# A nanobody against a Pseudochrobactrum FMN reductase

Target, an NAD(P)H-dependent FMN reductase: MPKLYTIICATRSARHGDKFAKWFNDFAAANSDFDAELVDLAEVKLPFFDESTHPRAQKYEHEHTKKWSKLIDAGDAFVFVIPEYNYSPPAEFFNAVNFLNTEWNYKPAAIMSYGGVSGGLRSAQVARSHLSTLRMMPLPEGIPLPNYPQFLNENGEFVATEMVEASAKTVLAELKVWNDGLQTIRNK

Starting nanobody: QVQLQESGGGLVQAGGSLRLSCAASGSILSGYAMGWYRQAPGKEREFVAGIIDPDNIDYADSVKGRFTISRDNAKNTVYLQMNSLKPEDTAVYYCAVLAGVATAFLLGLERYAAYWGQGTQVTVSS

Predicted structure:
């Protein structure tokens, strides 16, 4: 079964992305052939980028980088769960992605974004542009959560709507299509 | 459950104008991609116009400059203003909401339509 990582990219204590990512990870495990695993950047705890050599060389000095490299290298497909901070992804997203290079190559990625009226779509576009430089296939499909408080019940729990579920199914189908093709490149 | 209801169709002379409305109920659809499609007798359904937000809009080439899509999020409604109508615009017009569409480039692809309205007839006499 191909490995799908759902990555929680906001790390502040008052974040909401952990609920959304947990839901998607459970949904993927139940509704796809992916081996779904949740990754929380708050638990990975990368410092600001501190490698002395370009990541392309894979000459990592620090244990946090080696562990991060090993985890990501084992992944086949990715979903990044991102808020929209000033039209952009949070700093944690860029830092974590920039630590590595070839570990990302030839792997599909999708964005689950959240925010106000636009559902984080501007942040999602910034993320796609960034990920493309790492030879990833960032999907044009995505899972927007517009006006995201509407998805939280009285207990603060995430309740997916029909549109969220339909969007998640679309993304999972496209991640499979792209991974099936890109896997042949990775195994060259 | 998401339901979509089109209105505003009718008979109009060539060169005239109509405004179609698509009212959504059962869910707030602001932020989700929505589109208009049409099907003439004996033809396959084709894309007309789609919208995510004011910066992410797409039109079929055959209607560019004549039709304008817009939305009013407070009313949960999408509009299609159709000007300079031609007999070849005669069709049943359907509204749809699209799932998983996060970029304007996907707006023309019917396969992303998750829910459809029942359609409204537009007839343009010569």
């Amino acid at each position: 079964m191909p490995k799908l990582y759902t990555i929680i990219c906001a790390t502040r204590s008052a974040r909401h992305g952990d609920k959304f990512a947990k839901w998607f990870n459970d949904f993927a495990a139940a509704n796809s052939d992916f081996d779904a695993e949740l990754v929380d950047l708050a638990e990975v705890k990368l410092p600001f980028f501190d490698e002395s050599t370009h990541p392309r060389a894979q000459k990592y000095e620090h244990e946090h980088t080696k562990k991060w490299s090993k985890l990501i290298d084992a992944g086949d497909a990715f979903v990044f769960v991102i808020p929209e901070y000033n039209y952009s992804p949070p700093a944690e997203f860029f830092n974590a992605v920039n630590f590595l290079n070839t570990e990302w190559n030839y792997k599909p990625a999708a964005i689950m974004s959240y925010g106000g009226v636009s559902g984080g779509l501007r942040s999602a576009q910034v993320a796609r542009s960034h990920l493309s430089t790492l030879r990833m296939m960032p999907l044009p499909e995505g899972i927007p959560l517009p006006n995201y408080p509407q998805f939280l019940n009285e207990n603060g729990e995430f309740v997916a709507t029909e549109m969220v579920e339909a969007s998640a199914k679309t993304v999972l189908a496209e991640l499979k299509v792209w991974n099936d093709g890109l896997q042949t490149i990775r195994n060259k | 459950q998401v339901q979509l209801q089109e209105s505003g169709g009718g008979l109009v002379q060539a060169g005239g104008s109509l405004r179609l409305s698509c009212a959504a109920s059962g869910s707030i659809l602001s932020g989700y991609a929505m589109g208009w499609y049409r099907q003439a007798p004996g033809k396959e359904r084709e894309f007309v116009a789609g919208i995510i937000d004011p910066d992410n809009i797409d039109y079929a080439d055959s209607v560019k400059g004549r039709f304008t899509i817009s939305r009013d999020n407070a009313k949960n409604t999408v509009y299609l203003q159709m000007n300079s109508l031609k007999p070849e615009d005669t069709a049943v017009y359907y509204c749809a909401v699209l799932a998983g569409v996060a970029t304007a480039f996907l707006l023309g692809l019917e396969r992303y339509a998750a829910y459809w309205g029942q359609g409204t007839q537009v007839t343009v006499s010569s």

Structures and binding outcomes here were all computed, and none was measured. Numbering runs sequentially along each chain and follows no antibody scheme.

The site spanned the target's Pro140–Gly142 loop, the strand carrying Pro144 and Pro146, and the helix from Glu162 to Glu174. The binder's CDR3 reached the loop and helix, its CDR1 met the strand, and its N-terminus rested against target Glu162.

## The CDR loops across the site

The first design carried T103A/L106V. Both original binder residues lay against target Pro140, and Leu106 also met Glu141. Basically, the pair pushed predicted binding far downward. No reliable pose emerged, possibly because shorter side chains left the proline less covered.

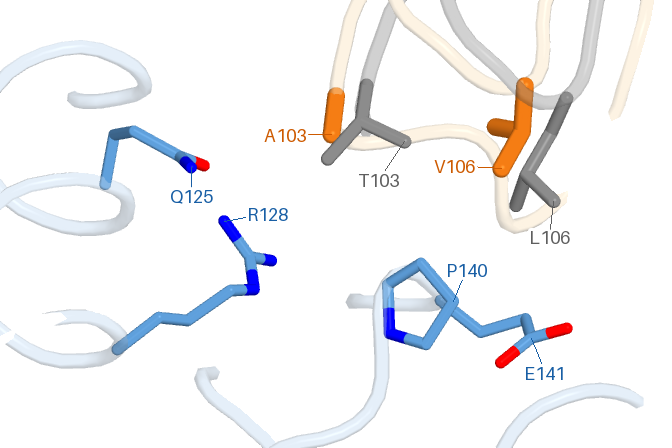
T103A/L106V near target Pro140 and Glu141, with old side chains gray, new ones orange and target residues blue. The close-ups each come from a single predicted structure, whose polar contacts are dashed; the text counts only contacts that most of the models share.

G31S/G100T replaced two binder glycines. Gly31 grazed target Val117 and Pro146, while the Gly100 backbone hydrogen-bonded to the target's Gly142 backbone and Ser167. Relative to the baseline, still the starting nanobody, the changes greatly weakened the modelled association. The binder could not be placed with confidence, and such a close backbone approach may leave little room for threonine.

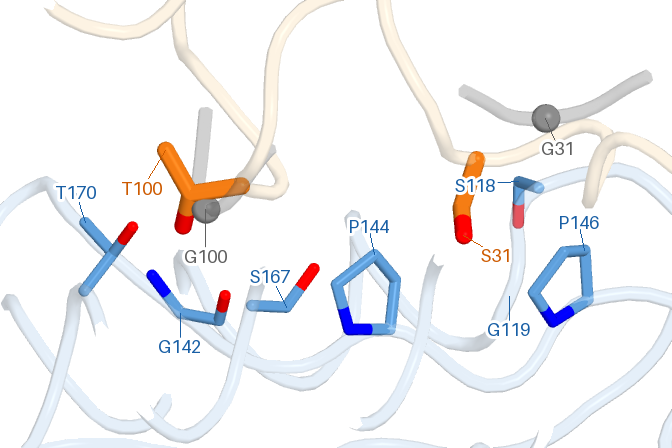
G31S/G100T laid onto the baseline pose, near target Gly142, Pro146 and Ser167.

In S30R/L106E, binder Ser30 had brushed target Pro146 and Asn147, and Leu106 had covered Pro140 and Glu141. Predicted binding deteriorated sharply, leaving no dependable pose. A glutamate beside target Glu141 could have been repelled by the like charge.

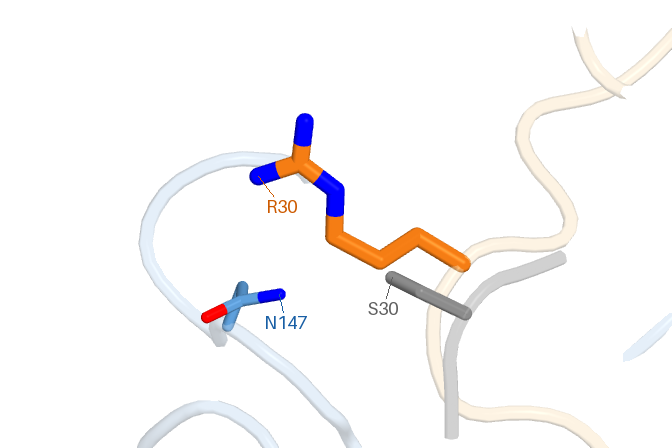
S30R beside target Asn147.

A99Y/T103I enlarged binder residues that sat against target Ala166 and Pro140, respectively. Together they drove computed binding steeply down. The complex was unresolved, though an aromatic ring might well crowd a helix contact made by alanine.

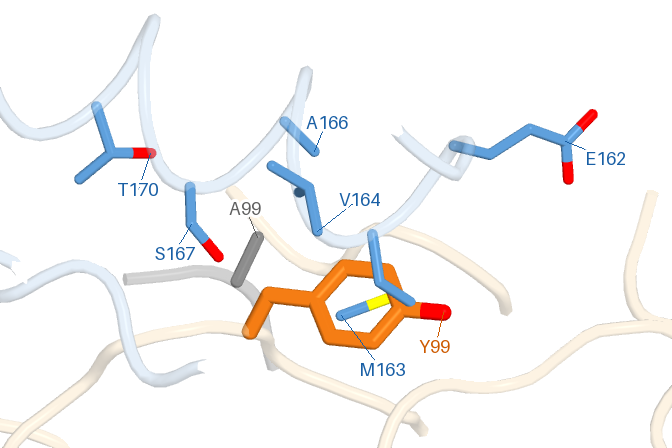
A99Y laid onto the baseline pose, near target Met163 and Ala166.

I28D/L106S altered binder Ile28, which skimmed target Gln150, and Leu106, over Pro140 and Glu141. The predicted association was much weaker than the baseline's, with no trustworthy pose. Serine, like valine and glutamate before it, may have lacked leucine's nonpolar reach.

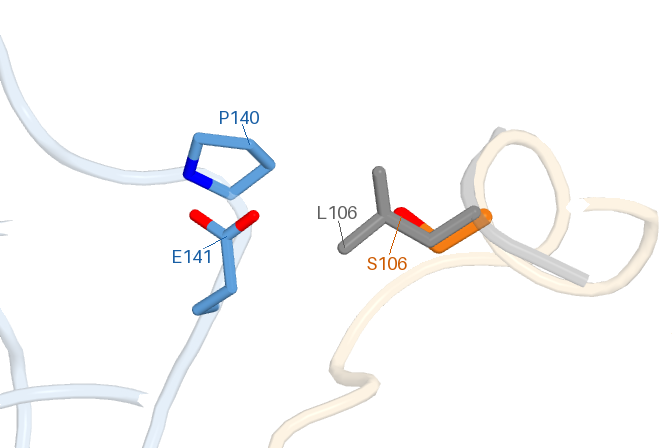
L106S beside target Pro140 and Glu141.

Before Y32W/A99T, binder Tyr32 nestled among target Pro144, Pro146 and Met163, and Ala99 met Ala166. Modelled binding deteriorated severely. The new contacts were uncertain, but either larger side chain could have disturbed a close fit.

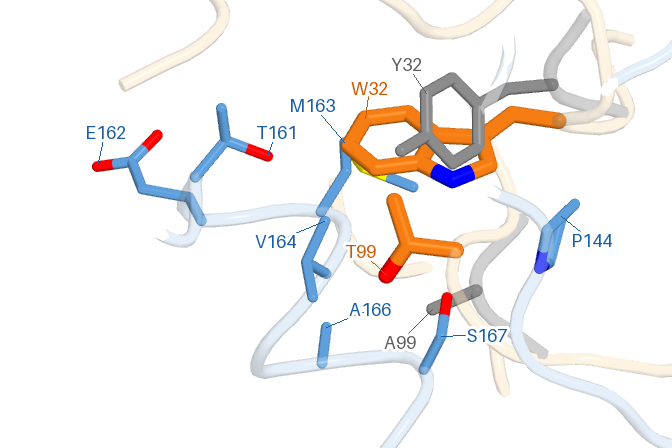
Y32W/A99T laid onto the baseline pose, near target Pro144, Met163 and Ala166.

## Around target Pro140 and Glu141

T103A/Y112R changed binder Thr103, on target Pro140, and Tyr112, which hydrogen-bonded to Glu141 and lay against it and Thr170. The pair sent expected binding far downward. Arginine might seem suited to this acidic patch, but no credible pose formed, perhaps because the ring's packing was lost.

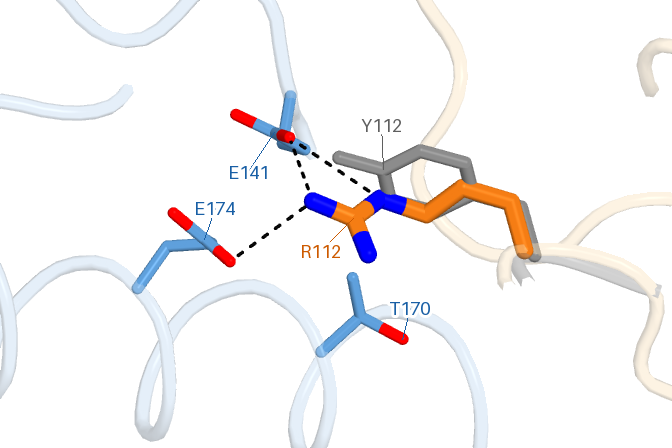
Y112R near target Glu141, Thr170 and Glu174.

T103Y/Y112V put a ring at that same Pro140 contact and removed the one against Glu141 and Thr170. Relative to the baseline, this greatly weakened the predicted association. No pose was secure. Valine probably could not span the surface that binder Tyr112 had covered, and Tyr103 may have been too bulky.

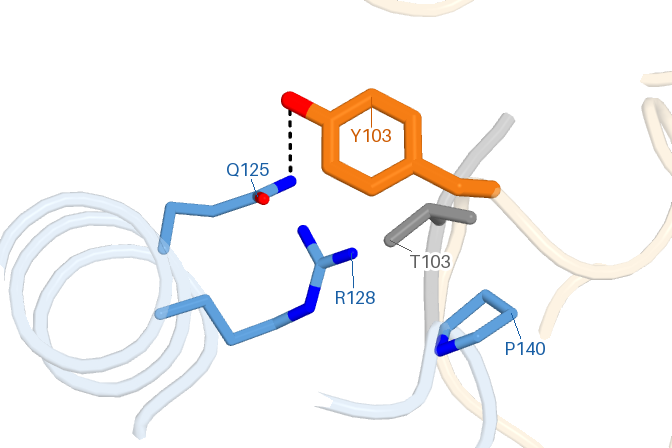
T103Y near target Gln125, Arg128 and Pro140.

In A102T/T103V, binder Ala102 had only glancing contact with target Leu121, Gln125, Arg128 and Pro140–Gly142, while Thr103 rested on Pro140. Predicted binding improved, and this design became the baseline. Thr102 packed against target Leu121, Gly142 and Pro144 and hydrogen-bonded to Arg128 and the Pro140 backbone. Val103 kept the proline contact, while binder Tyr115 lost a hydrogen bond to target Glu162. Filling the space around position 102 plausibly helped, although neither change was tested alone.

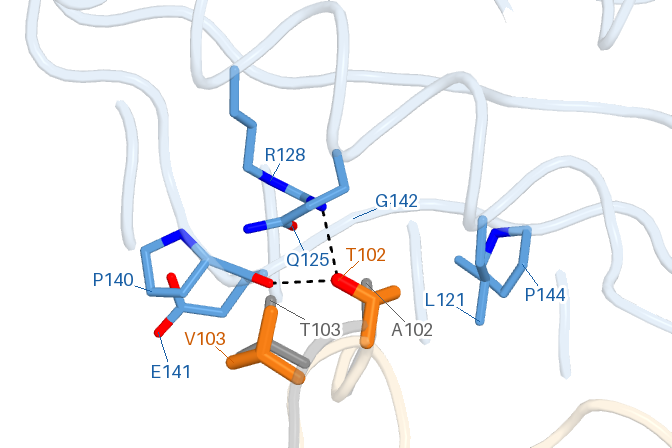
A102T/T103V among target Leu121, Arg128, Pro140 and Pro144.

## Around target Met163

L29I/G100R changed binder Leu29, which lay against target Met163 in this baseline, and Gly100, bonded to Gly142 and Ser167. Basically, computed binding plunged. No reliable pose remained, again suggesting too little room at position 100.

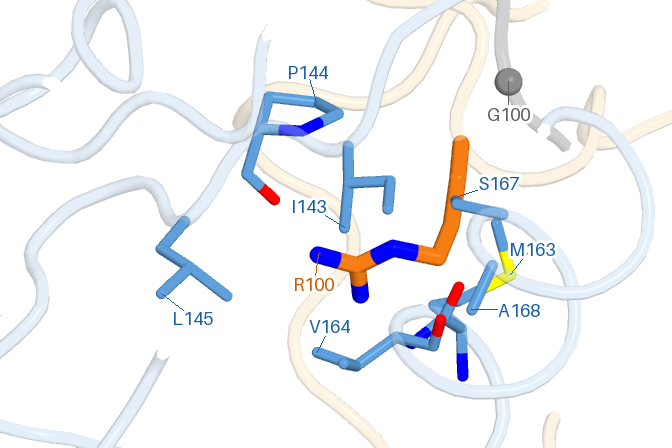
G100R laid onto the baseline pose, near target Pro144, Met163 and Ser167.

Y32N/Y115T removed two binder rings from target Met163. Tyr32 also touched Pro144 and Pro146 and by now hydrogen-bonded to the Pro144 backbone, and Tyr115 also met Glu162. The modelled association fell far below the baseline's and the pose became uncertain. Small polar residues probably could not replace the broad aromatic surfaces.

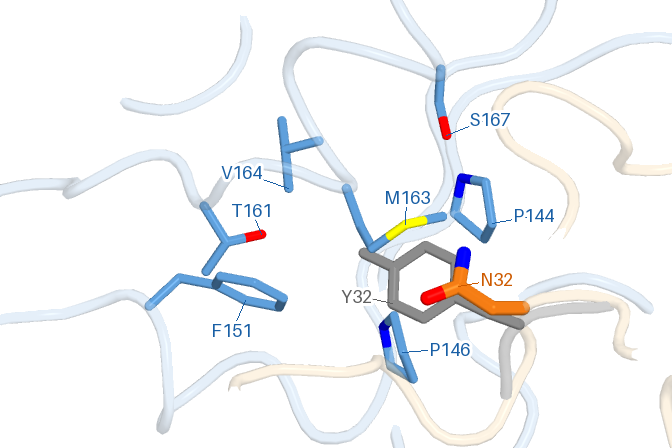
Y32N laid onto the baseline pose, near target Pro144, Pro146 and Met163.

A104G/L109E/Y115F combined two binder positions lacking steady target contact with Tyr115, which leaned on target Glu162 and Met163. Predicted binding improved, and all three changes entered the baseline. Phe115 kept the same packing, while Gly104 and Glu109 made no lasting contact. The hydroxyl may have been dispensable once its hydrogen bond had gone, but the contacts did not explain the gain.

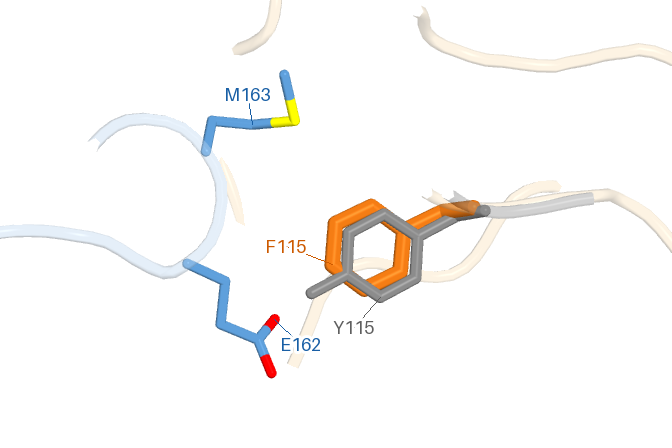
Y115F beside target Glu162 and Met163.

Y32T/L98V shortened binder Tyr32, set among target Pro144, Pro146 and Met163, and Leu98, which only grazed Met163. This pushed expected binding sharply downward. No convincing pose was found, consistent with a need for tyrosine's ring and reach.

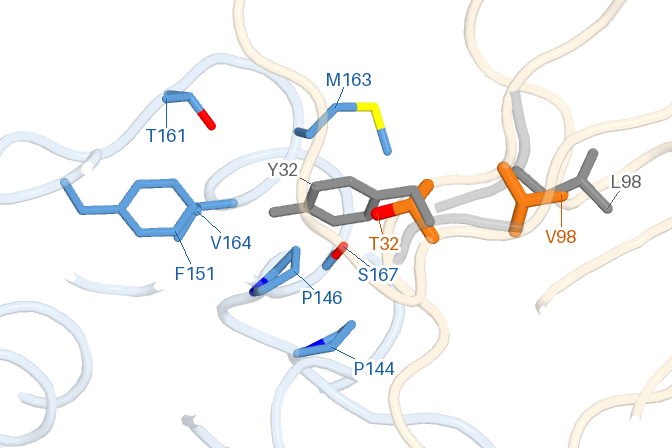
Y32T/L98V laid onto the baseline pose, near target Pro144, Pro146 and Met163.

## Around target Gly142

Y32M/G100N replaced the same binder tyrosine on the strand, along with the glycine bridging target Gly142 and Ser167. Relative to the baseline, the predicted association weakened greatly, and the binder's placement was unclear. Methionine could not supply the hydroxyl's bond, and asparagine may have obstructed the backbone's approach.

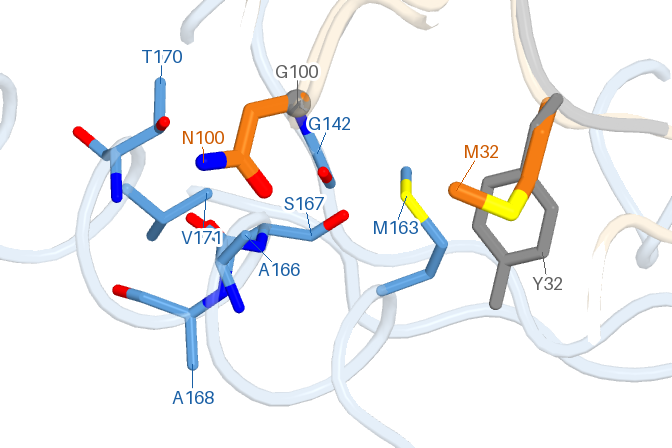
Y32M/G100N laid onto the baseline pose, near target Gly142, Met163 and Ser167.

Before T102L/G108S, binder Thr102 touched target Leu121, Gly142 and Pro144 and bonded to Arg128 and Pro140, while Gly108 had no stable contact. Modelled binding improved, and both changes were kept. Leu102 retained that packing and extended it to Pro140 and Glu141. The Arg128 bond disappeared, but the leucine's backbone hydrogen-bonded to Gln125 and the Pro140 backbone. Elsewhere, binder Gly31 gained a backbone-to-backbone bond with target Val117, and binder Ala99 lost a backbone bond to target Thr170. Fuller nonpolar packing was a likely reason, though Ser108, still without stable contact, could have contributed indirectly.

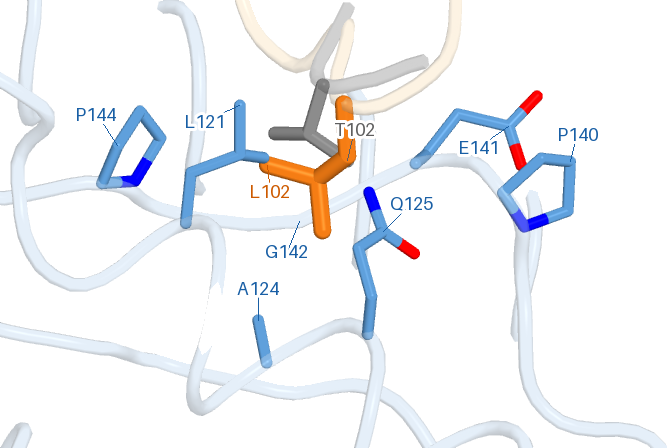
T102L among target Leu121, Gln125, Pro140 and Pro144.

G100Q/V103Y/A114W enlarged binder Gly100, bonded to target Gly142 and Ser167; Val103, against Pro140; and Ala114, which brushed Met163 and Ala166. The changes drove computed binding far down. With no dependable pose, crowding at any of these positions was possible.

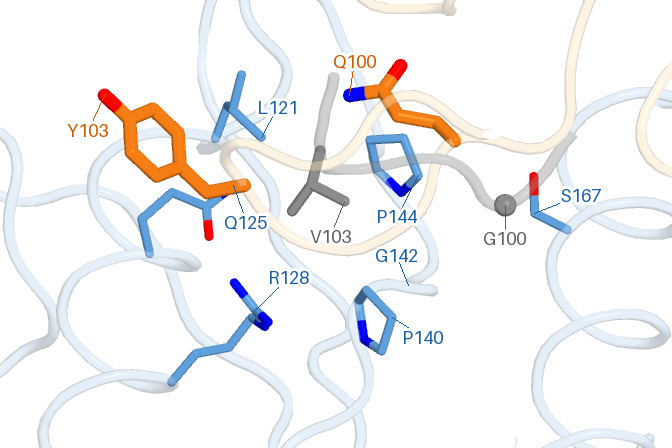
G100Q/V103Y laid onto the baseline pose, near target Pro140, Gly142 and Ser167.

G100S/Y112F added a small side chain at the binder's Gly142 and Ser167 contact and removed the hydroxyl from Tyr112, which had bonded to target Glu141. The predicted association was much weaker than the baseline's. Ser100 kept both backbone bonds and pressed against target Ser167 and Thr170, while Phe112 kept its packing but lost the hydrogen bond. Binder Ala114 settled onto target Met163, and binder Val2 lost its backbone bond to target Glu162. The missing bonds, or a shift to accommodate serine, may have outweighed the added packing.

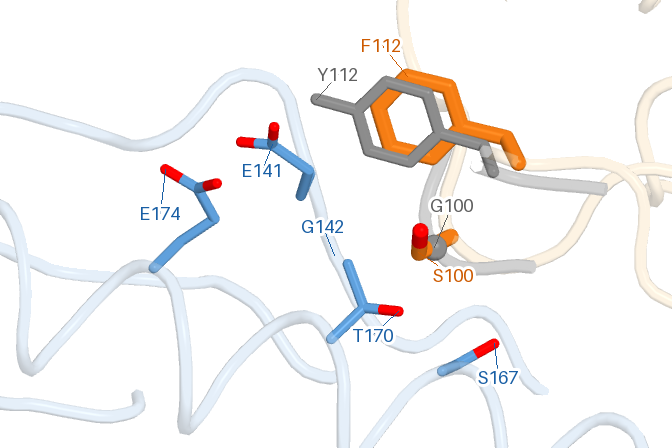
G100S/Y112F near target Glu141, Gly142, Ser167 and Thr170.

## The whole interface

The best design carried A102L/T103V/A104G/G108S/L109E/Y115F. It was predicted to bind far better than the starting nanobody, with a confidently modelled interface.

Its sequence: QVQLQESGGGLVQAGGSLRLSCAASGSILSGYAMGWYRQAPGKEREFVAGIIDPDNIDYADSVKGRFTISRDNAKNTVYLQMNSLKPEDTAVYYCAVLAGVLVGFLLSEERYAAFWGQGTQVTVSS

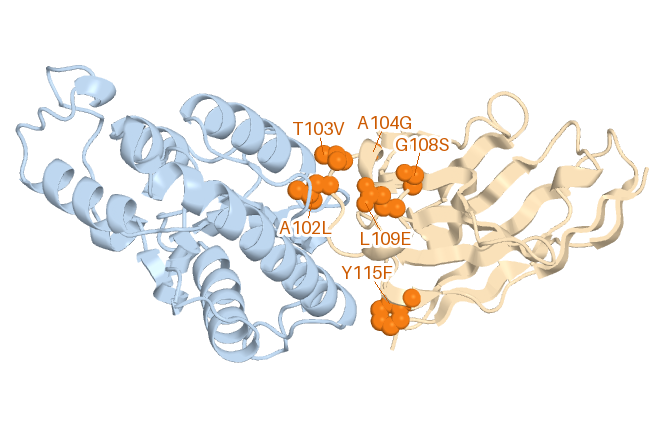
The final complex, with the target pale blue, the binder pale orange and side chains differing from the start as orange spheres.

The predictions favored nonpolar cover around target Pro140: leucine at binder position 102, reaching Leu121 and Pro144, a compact valine at 103 and leucine at 106. They also favored Gly100, its backbone bonded to target Gly142 and Ser167, and a small Ala99 against the helix. Binder Tyr32 and Tyr112 each supplied both a ring and a hydrogen bond, whereas phenylalanine sufficed at 115. Binder Val97 on target Met163, the Arg111 salt bridge to target Glu174 and the N-terminal contacts with Glu162 were also present, though those residues were never varied.

The predictions argued against any side chain at 100, extra bulk at 99, large residues at 103, replacing Tyr32, Leu106 or Tyr112, and losing the ring at 115. Because every design combined changes, these preferences for single positions remained inferences.